# Designing a nanobody against a GntR-type domain

The target is an HTH GntR-type domain-containing protein from Actinocatenispora sera, possibly just one domain of the full protein.

Target sequence: MNPDVPLYAWEQIRELIRGRVDDGTYQGKLPAEVDLAAELGVARGTVRHALTDLVAAGVLVSVRGLGYFVARNRP

The site spans target strand residues V61, S62, V63, L66, F69 and V70, and loop residues Q27, G28, K29, R64 and A71 through R74. The binder is a 120-residue nanobody, numbered sequentially rather than by an antibody scheme.

Starting design: QVQLVESGGGLVQAGGSLRLSCAASGSKFGFEQMGWYRQAPGKQREVVATSFLDGSTEYADSVKGRFTISRDNDKNTVDLQMNNLKPEDTADYYCRAVHVSGSLDVDIYWGQGTQVTVSS

Backbone model:
Amino acid sequence: MNPDVPLYAWEQIRELIRGRVDDGTYQGKLPAEVDLAAELGVARGTVRHALTDLVAAGVLVSVRGLGYFVARNRP
Amino acid sequence: QVQLVESGGGLVQAGGSLRLSCAASGSKFGFEQMGWYRQAPGKQREVVATSFLDGSTEYADSVKGRFTISRDNDKNTVDLQMNNLKPEDTADYYCRAVHVSGSLDVDIYWGQGTQVTVSS
């Protein structure tokens, strides 16, 4: 990303969500896409883009029919 | 105790092939997802391929047509056949398994990784 140009909206949302995972705000199941979009004041597609990127990075896992979860090892 | 053990990594020339295997032990259940992630030095971990319980598969665009994921639900194993390898495929490869036991009970397991090095 060019340092003189802010991140795209989805990238800003991605970093916000990653931060919430890192600080323990999200520990298991995340809020639904629609609820996150409403909370964050962005289009649902923007939230999905951010969540999908985090799934690809292994930060989250997407489970069909259940939503998104923090991808942490469990004992 | 669930344990994932990867094998099959090593050094290979560009254009060559490797087959990675991952066996899950200590589980009395099947996994909704089993798959492979990779991480090159200085890069973010990325998904390579995922096999879902329903038999469907997903691949990263960078490996489509070259890599094939397969799993054996009876043995709880997942393999990754990697063909036409490129130096860009050099990374640590990690097995991942996902267990779904309820609407809020999703457990994620990672292996220790196996190194793949592709020389030009």
């Amino acid at each position: 990303m060019n340092p003189d140009v802010p991140l795209y909206a989805w990238e800003q949302i991605r970093e916000l969500i990653r931060g919430r995972v890192d600080d323990g705000t999200y520990q298991g199941k995340l809020p639904a896409e629609v609820d996150l979009a409403a909370e964050l004041g962005v289009a649902r597609g923007t939230v999905r883009h951010a969540l999908t990127d985090l799934v690809a990075a292994g930060v989250l896992v997407s489970v069909r029919g259940l939503g998104y979860f923090v991808a942490r090892n469990r004992p | 105790q669930v344990q994932l053990v990867e094998s099959g990594g090593g050094l290979v020339q560009a254009g060559g092939s490797l087959r990675l295997s991952c066996a899950a032990s200590g589980s009395k259940f099947g996994f909704e997802q089993m798959g492979w992630y990779r991480q090159a030095p200085g890069k973010q971990r990325e998904v390579v391929a995922t096999s879902f319980l329903d038999g469907s598969t997903e691949y990263a665009d960078s490996v489509k047509g070259r890599f094939t994921i397969s799993r054996d639900n009876d043995k709880n194993t997942v393999d990754l056949q990697m063909n036409n390898l490129k130096p860009e495929d050099t990374a640590d490869y990690y097995c991942r398994a996902v267990h779904v036991s309820g609407s809020l009970d999703v457990d994620i397991y990672w292996g220790q990784g196996t190194q793949v090095t592709v020389s030009s």

At the outset, the binder's CDR2 loop meets target R64, while CDR3 lies across target V61, V63 and F69. All structures and outcomes here come from modelling, with no experiment behind them. Each candidate is built from, and compared with, the best design so far, called the current lead.

## V98I and D105Y

What happens when CDR3 takes on V98I and D105Y?

Result: The pair is predicted to boost binding and becomes the current lead. Binder D105 had no stable partner, whereas tyrosine rests against target Q27, G28 and R72, a surface that plausibly suits a broad ring. I98 only grazes target V61, which valine packed against, and V63. Binder L104 gains a backbone hydrogen bond to target K29, while framework Y37 loses its contacts. Neither mutation can take sole credit.

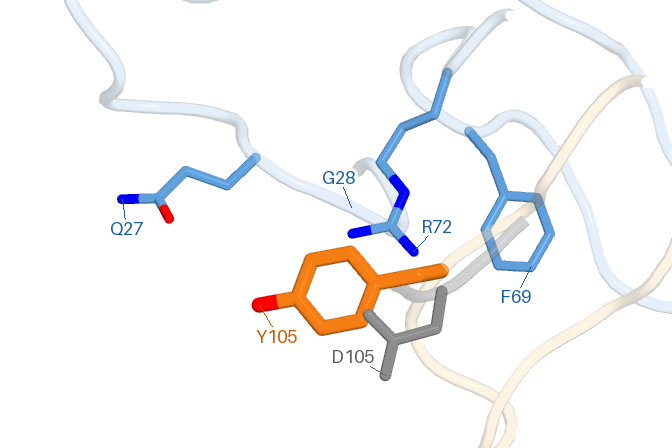
D105Y near target Q27, G28, F69 and R72, with the old binder laid onto the new pose, the old side chain gray, the new one orange and target residues blue. Throughout, dashed lines are the polar contacts of just the one model drawn; the text follows the consensus of the predictions, so the two can differ.

## Y105E and D107Y

How does CDR3 respond to Y105E with D107Y?

Result: This candidate is far less likely to bind, by the model, and has no reliable pose. It gives up both the ring at binder 105 and the charge on binder D107, which forms a salt bridge with target R72 and leans on R74. Either loss could matter.

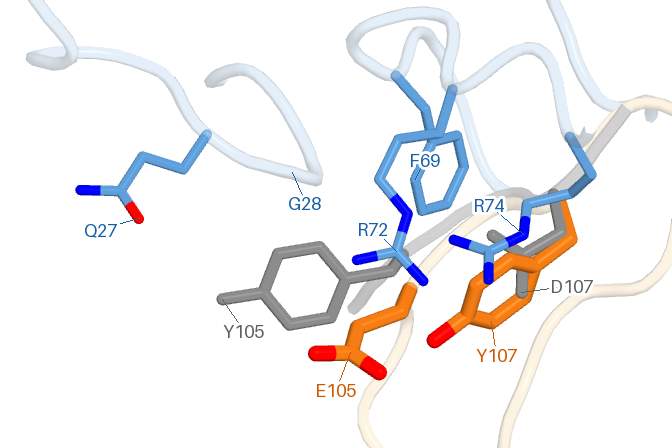
Y105E and D107Y laid onto the earlier pose, near target Q27, G28, F69, R72 and R74.

## R96Y and D107E

What do R96Y and D107E do in CDR3?

Result: They are predicted to diminish binding. Binder R96 only brushed target V61, and tyrosine finds no lasting partner. E107 keeps the negative charge but loses aspartate's contacts with target R72 and R74, and binder I108 loses its backbone hydrogen bonds to both. Side-chain length may matter at 107, though R96Y could contribute.

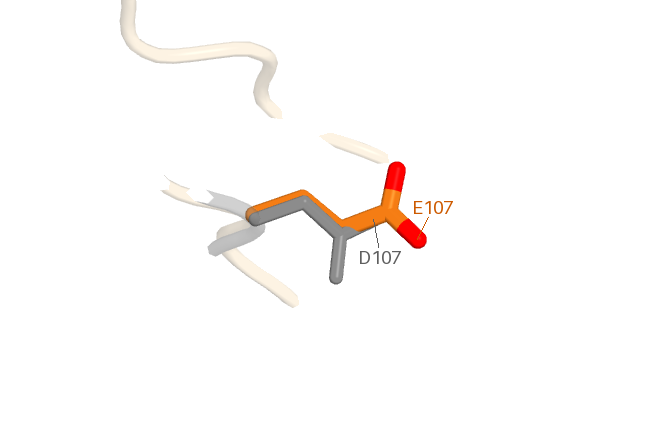
D107E, with the old binder laid onto the new pose and no target residue close enough to draw.

## F52W and Y109N

What comes of F52W in CDR2 with Y109N in CDR3?

Result: Predicted binding drops sharply, with no dependable pose. In the current lead, binder F52 lies against target R64 and binder Y109 against target R74. Aromatic rings suit arginine's flat, charged end, so enlarging one ring or removing the other could be responsible.

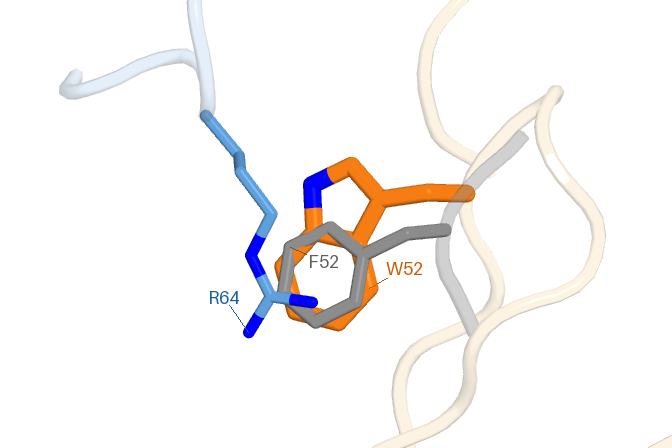
F52W beside target R64.

## I108V

What does trimming a CDR3 side chain with I108V do?

Result: The candidate is more likely to bind, by the model, and becomes the current lead. Valine gives up packing on target V61 but keeps A71, R72 and N73, plus the backbone hydrogen bonds to R72 and R74. The smaller side chain may let this strand-like pairing settle more comfortably. Binder D54 regains a salt bridge with target R64, while binder Q33 loses its hydrogen bond to that residue's backbone.

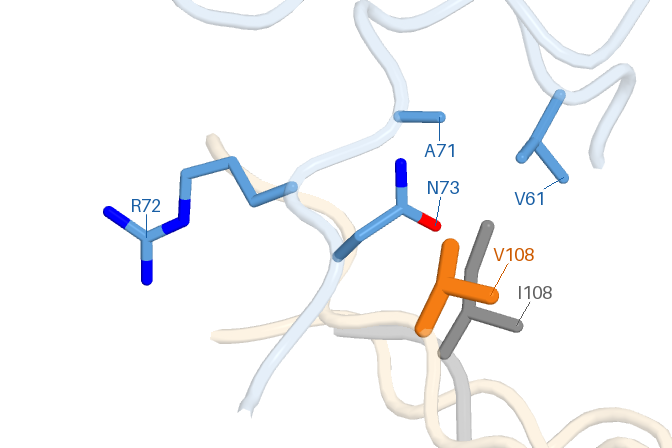
I108V near target V61, A71, R72 and N73.

## L104G and V108I

How do L104G and V108I fare in CDR3?

Result: They are predicted to diminish binding greatly, leaving no trustworthy pose. V108I simply restores the previous lead, which had a defined pose, so the collapse points to L104G. Binder L104 hydrogen-bonds to target K29 backbone to backbone. Glycine could do the same, but may make the loop too flexible.

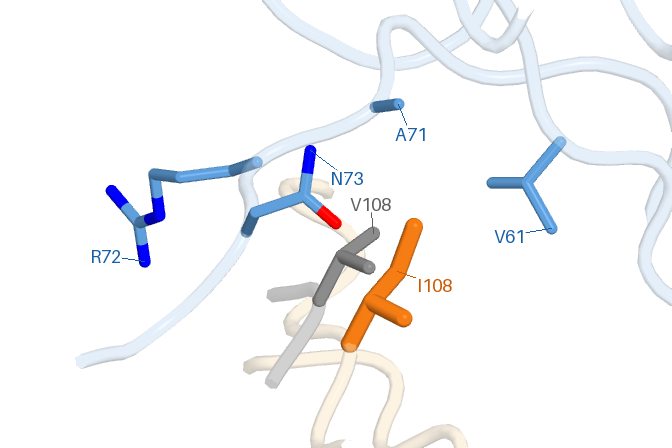
V108I near target V61, A71, R72 and N73.

## S103V

What is the effect of S103V in CDR3?

Result: The model makes this candidate less likely to bind. Serine skims target F69, and valine skims F69 and K29. Such faint contacts do not explain the decline.

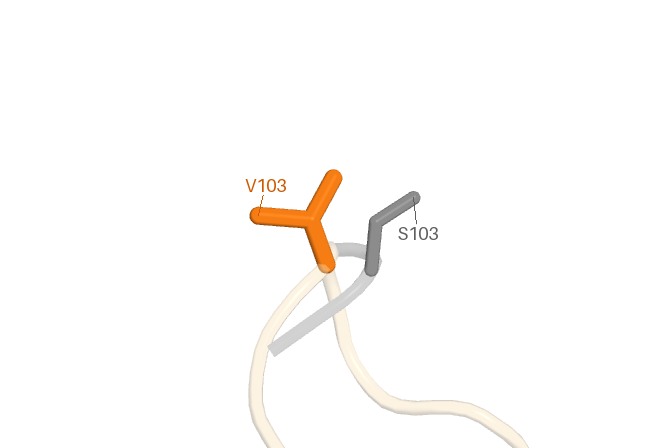
S103V, with no target residue close enough to draw.

## D54G and Y109S

What follows from D54G in CDR2 and Y109S in CDR3?

Result: Binding becomes far less likely in the model, which settles on no clear pose. The pair removes binder D54's salt bridge with target R64 and binder Y109's ring from target R74. The bridge comes and goes among well-posed designs, making Y109S the stronger suspect, although glycine could also loosen CDR2.

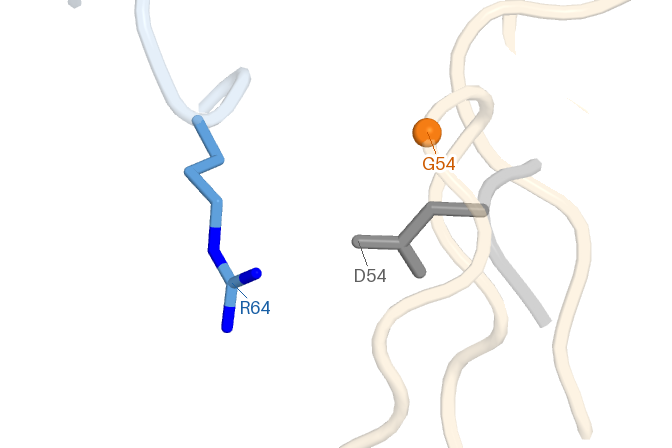
D54G beside target R64.

## L104N

What happens when L104N puts a polar side chain in CDR3?

Result: Predicted binding is essentially unchanged, and the current lead stays. Asparagine keeps leucine's backbone hydrogen bond to target K29. Alongside the glycine result, this suggests that loop shape matters more here than hydrophobicity.

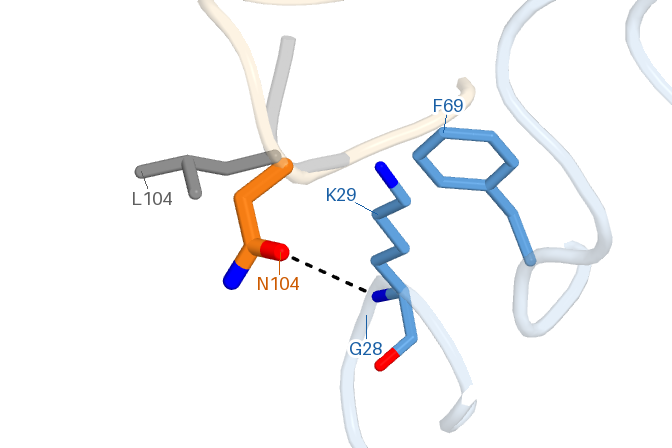
L104N near target G28, K29 and F69.

## S56Q and S103Y

What do S56Q in CDR2 and S103Y in CDR3 bring?

Result: The candidate is about as likely to bind, by the model, and is not kept. Binder Q56 preserves serine's hydrogen bond to target R64 and adds packing there. Binder Y103 reaches target L66, where serine only skimmed F69. Extra contact does not necessarily pay, and bulk alone seems unlikely to explain the S103V result.

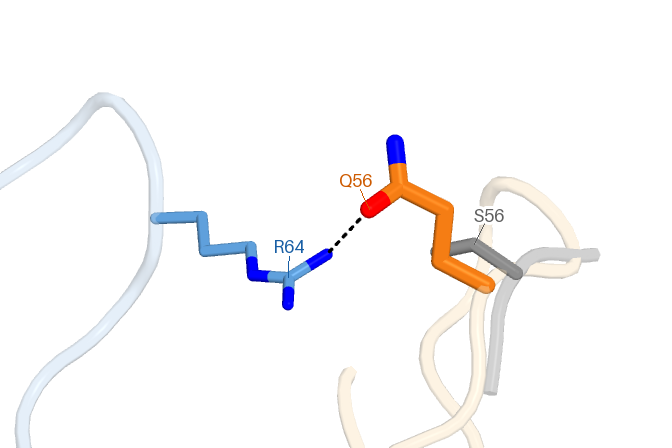
S56Q beside target R64.

## Q33E and S101T

How does Q33E in CDR1 combine with S101T in CDR3?

Result: Together they are predicted to boost binding, and both carry forward. Binder Q33 sat loosely by target S62, V63 and R64, whereas glutamate hydrogen-bonds to the R64 backbone, and its charge may suit that positive neighbourhood. Binder V106 and V108 gain packing on target V63 and V61, respectively. Position 101 has no steady contact either way, but an indirect contribution remains possible.

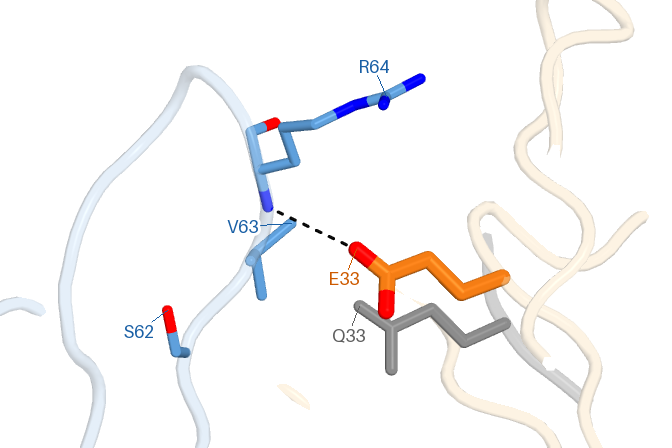
Q33E near target S62, V63 and R64.

## S56T and Y105R

Where do S56T in CDR2 and Y105R in CDR3 lead?

Result: This pair is predicted to diminish binding. Binder T56 retains the hydrogen bond to target R64. Binder R105 still touches target R72 but brings like charges together and abandons Q27 and G28. Binder L104's bond to target K29 also disappears, so Y105R looks the likelier cause.

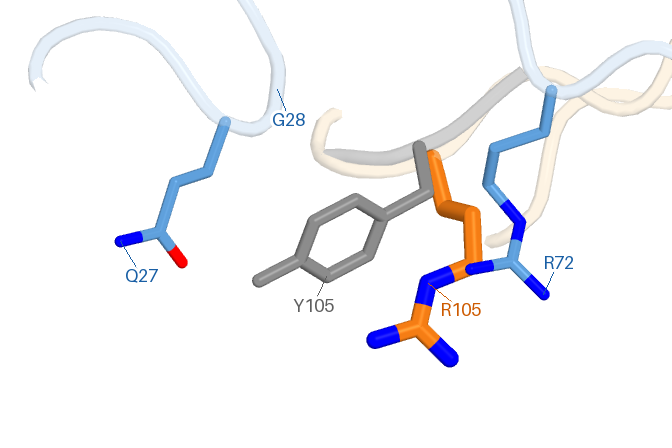
Y105R near target Q27, G28 and R72.

## V100W and V108Y

What happens when V100W and V108Y add rings to CDR3?

Result: The candidate is much less likely to bind, by the model, and cannot be placed with confidence. Binder V100 nestles against target V63 and L66, and binder V108 against target V61, A71 and N73. Either ring may crowd these spots, and one at 108 could disrupt the backbone pairing.

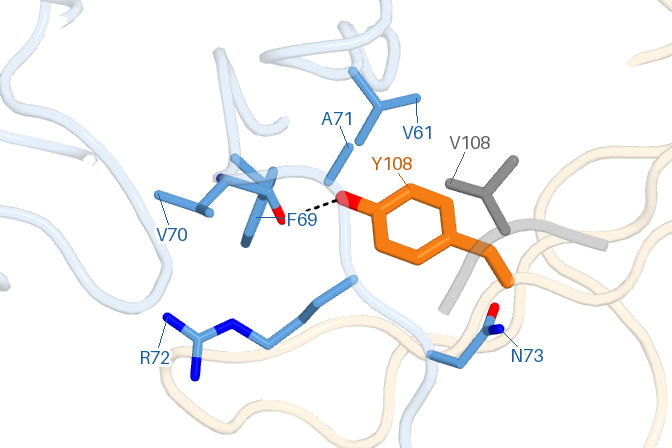
V108Y near target V61, F69 and V70 through N73.

## L104R and Y109G

How does CDR3 take L104R with Y109G?

Result: Predicted binding falls steeply, and no convincing pose emerges. Binder R104 would put a positive charge near target K29, while glycine at 109 removes the ring from target R74 and may loosen the backbone. Their effects cannot be separated.

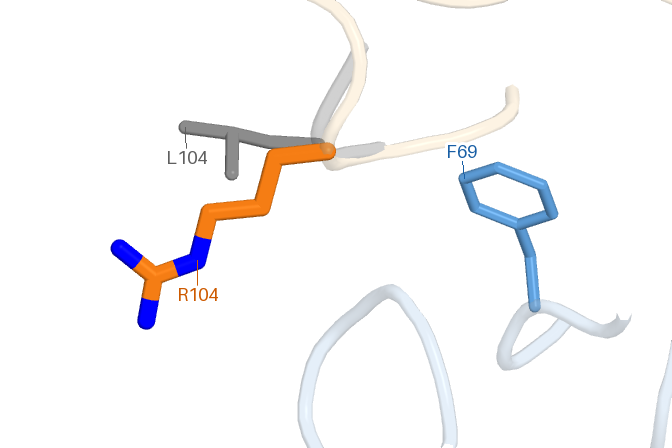
L104R beside target F69.

## I98K and Y109H

What is the outcome of I98K and Y109H in CDR3?

Result: They are predicted to diminish binding severely, with the pose unresolved. Binder I98 packs against target V61 and V63, a hydrophobic patch ill-suited to lysine's charge. Histidine offers target R74 a smaller, more polar ring than tyrosine. Either mutation may be responsible.

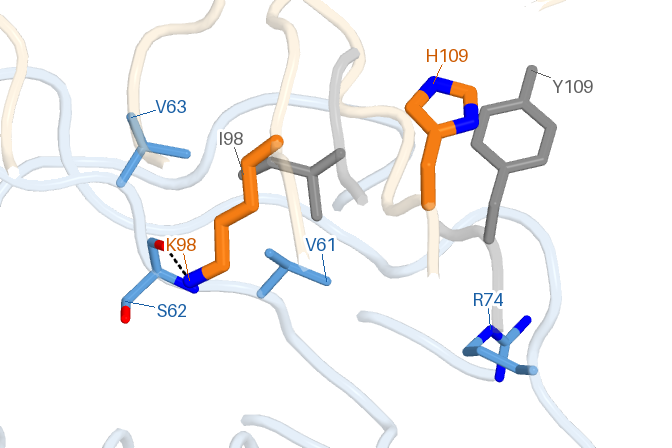
I98K and Y109H near target V61, S62, V63 and R74.

## V106A

What does shortening a CDR3 side chain with V106A do?

Result: This mutation is predicted to boost binding and joins the current lead. Alanine releases target V61 and V63 but keeps the packing on F69 and the backbone hydrogen bond to R72. Binder V100 now reaches target F69 too, suggesting that less bulk lets the loop seat better.

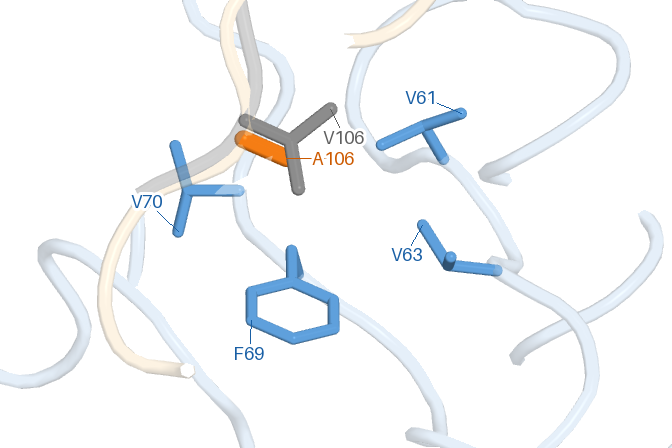
V106A near target V61, V63, F69 and V70.

## S56Y and I98T

How do S56Y in CDR2 and I98T in CDR3 fare?

Result: The model rates this candidate far less likely to bind. Binder Y56 lies against target R64 without serine's hydrogen bond, and binder E58 loses its salt bridge there, though D54 gains one. The smaller, polar T98 only grazes target V61 and V63, where isoleucine packed on V61. Binder Y105 and D107 also lose packing on target Q27 and R74, respectively. Both mutations are plausible causes.

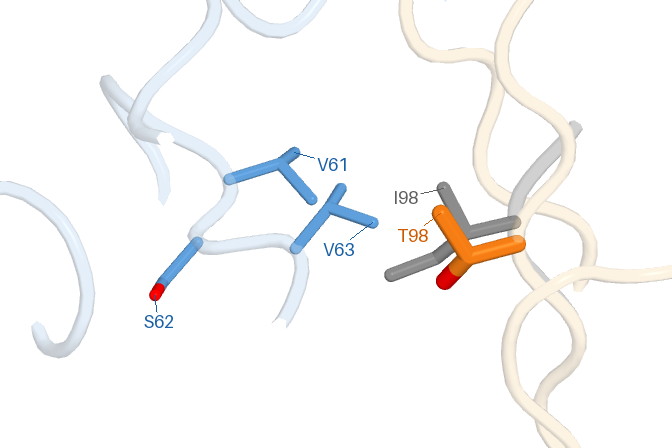
I98T near target V61, S62 and V63.

## The resulting design

The best design is the V106A candidate, carrying Q33E, V98I, S101T, D105Y, V106A and I108V. It has a confidently modelled interface and is predicted to bind far better than the start.

Final design: QVQLVESGGGLVQAGGSLRLSCAASGSKFGFEEMGWYRQAPGKQREVVATSFLDGSTEYADSVKGRFTISRDNDKNTVDLQMNNLKPEDTADYYCRAIHVTGSLYADVYWGQGTQVTVSS

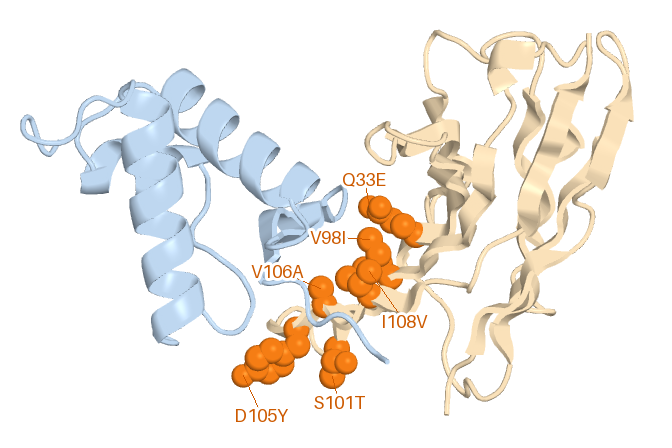
The final complex, with the target pale blue, the binder pale orange and side chains that differ from the start as orange spheres.

## What this target wants

The predictions favor a CDR3 that pairs its backbone with the target: binder 104 with K29, 106 with R72, and 108 with R72 and R74. Compact side chains suit this fit, with alanine at 106 and valine at 108. Binder I98 and V100 cover the hydrophobic target patch of V61, V63, L66 and F69.

Around the target's arginines, the model favors acids, rings and hydrogen bonds. Binder E33, F52, S56 and E58 surround R64, Y105 covers Q27, G28 and R72, D107 bridges R72 and R74, and Y109 rests on R74.

The predictions argue against glycine at binder 104 and valine at 103. Paired mutations give less certain warnings against large rings at 100 or 108, polar residues at 98, charge at 105, and replacing D107 or Y109.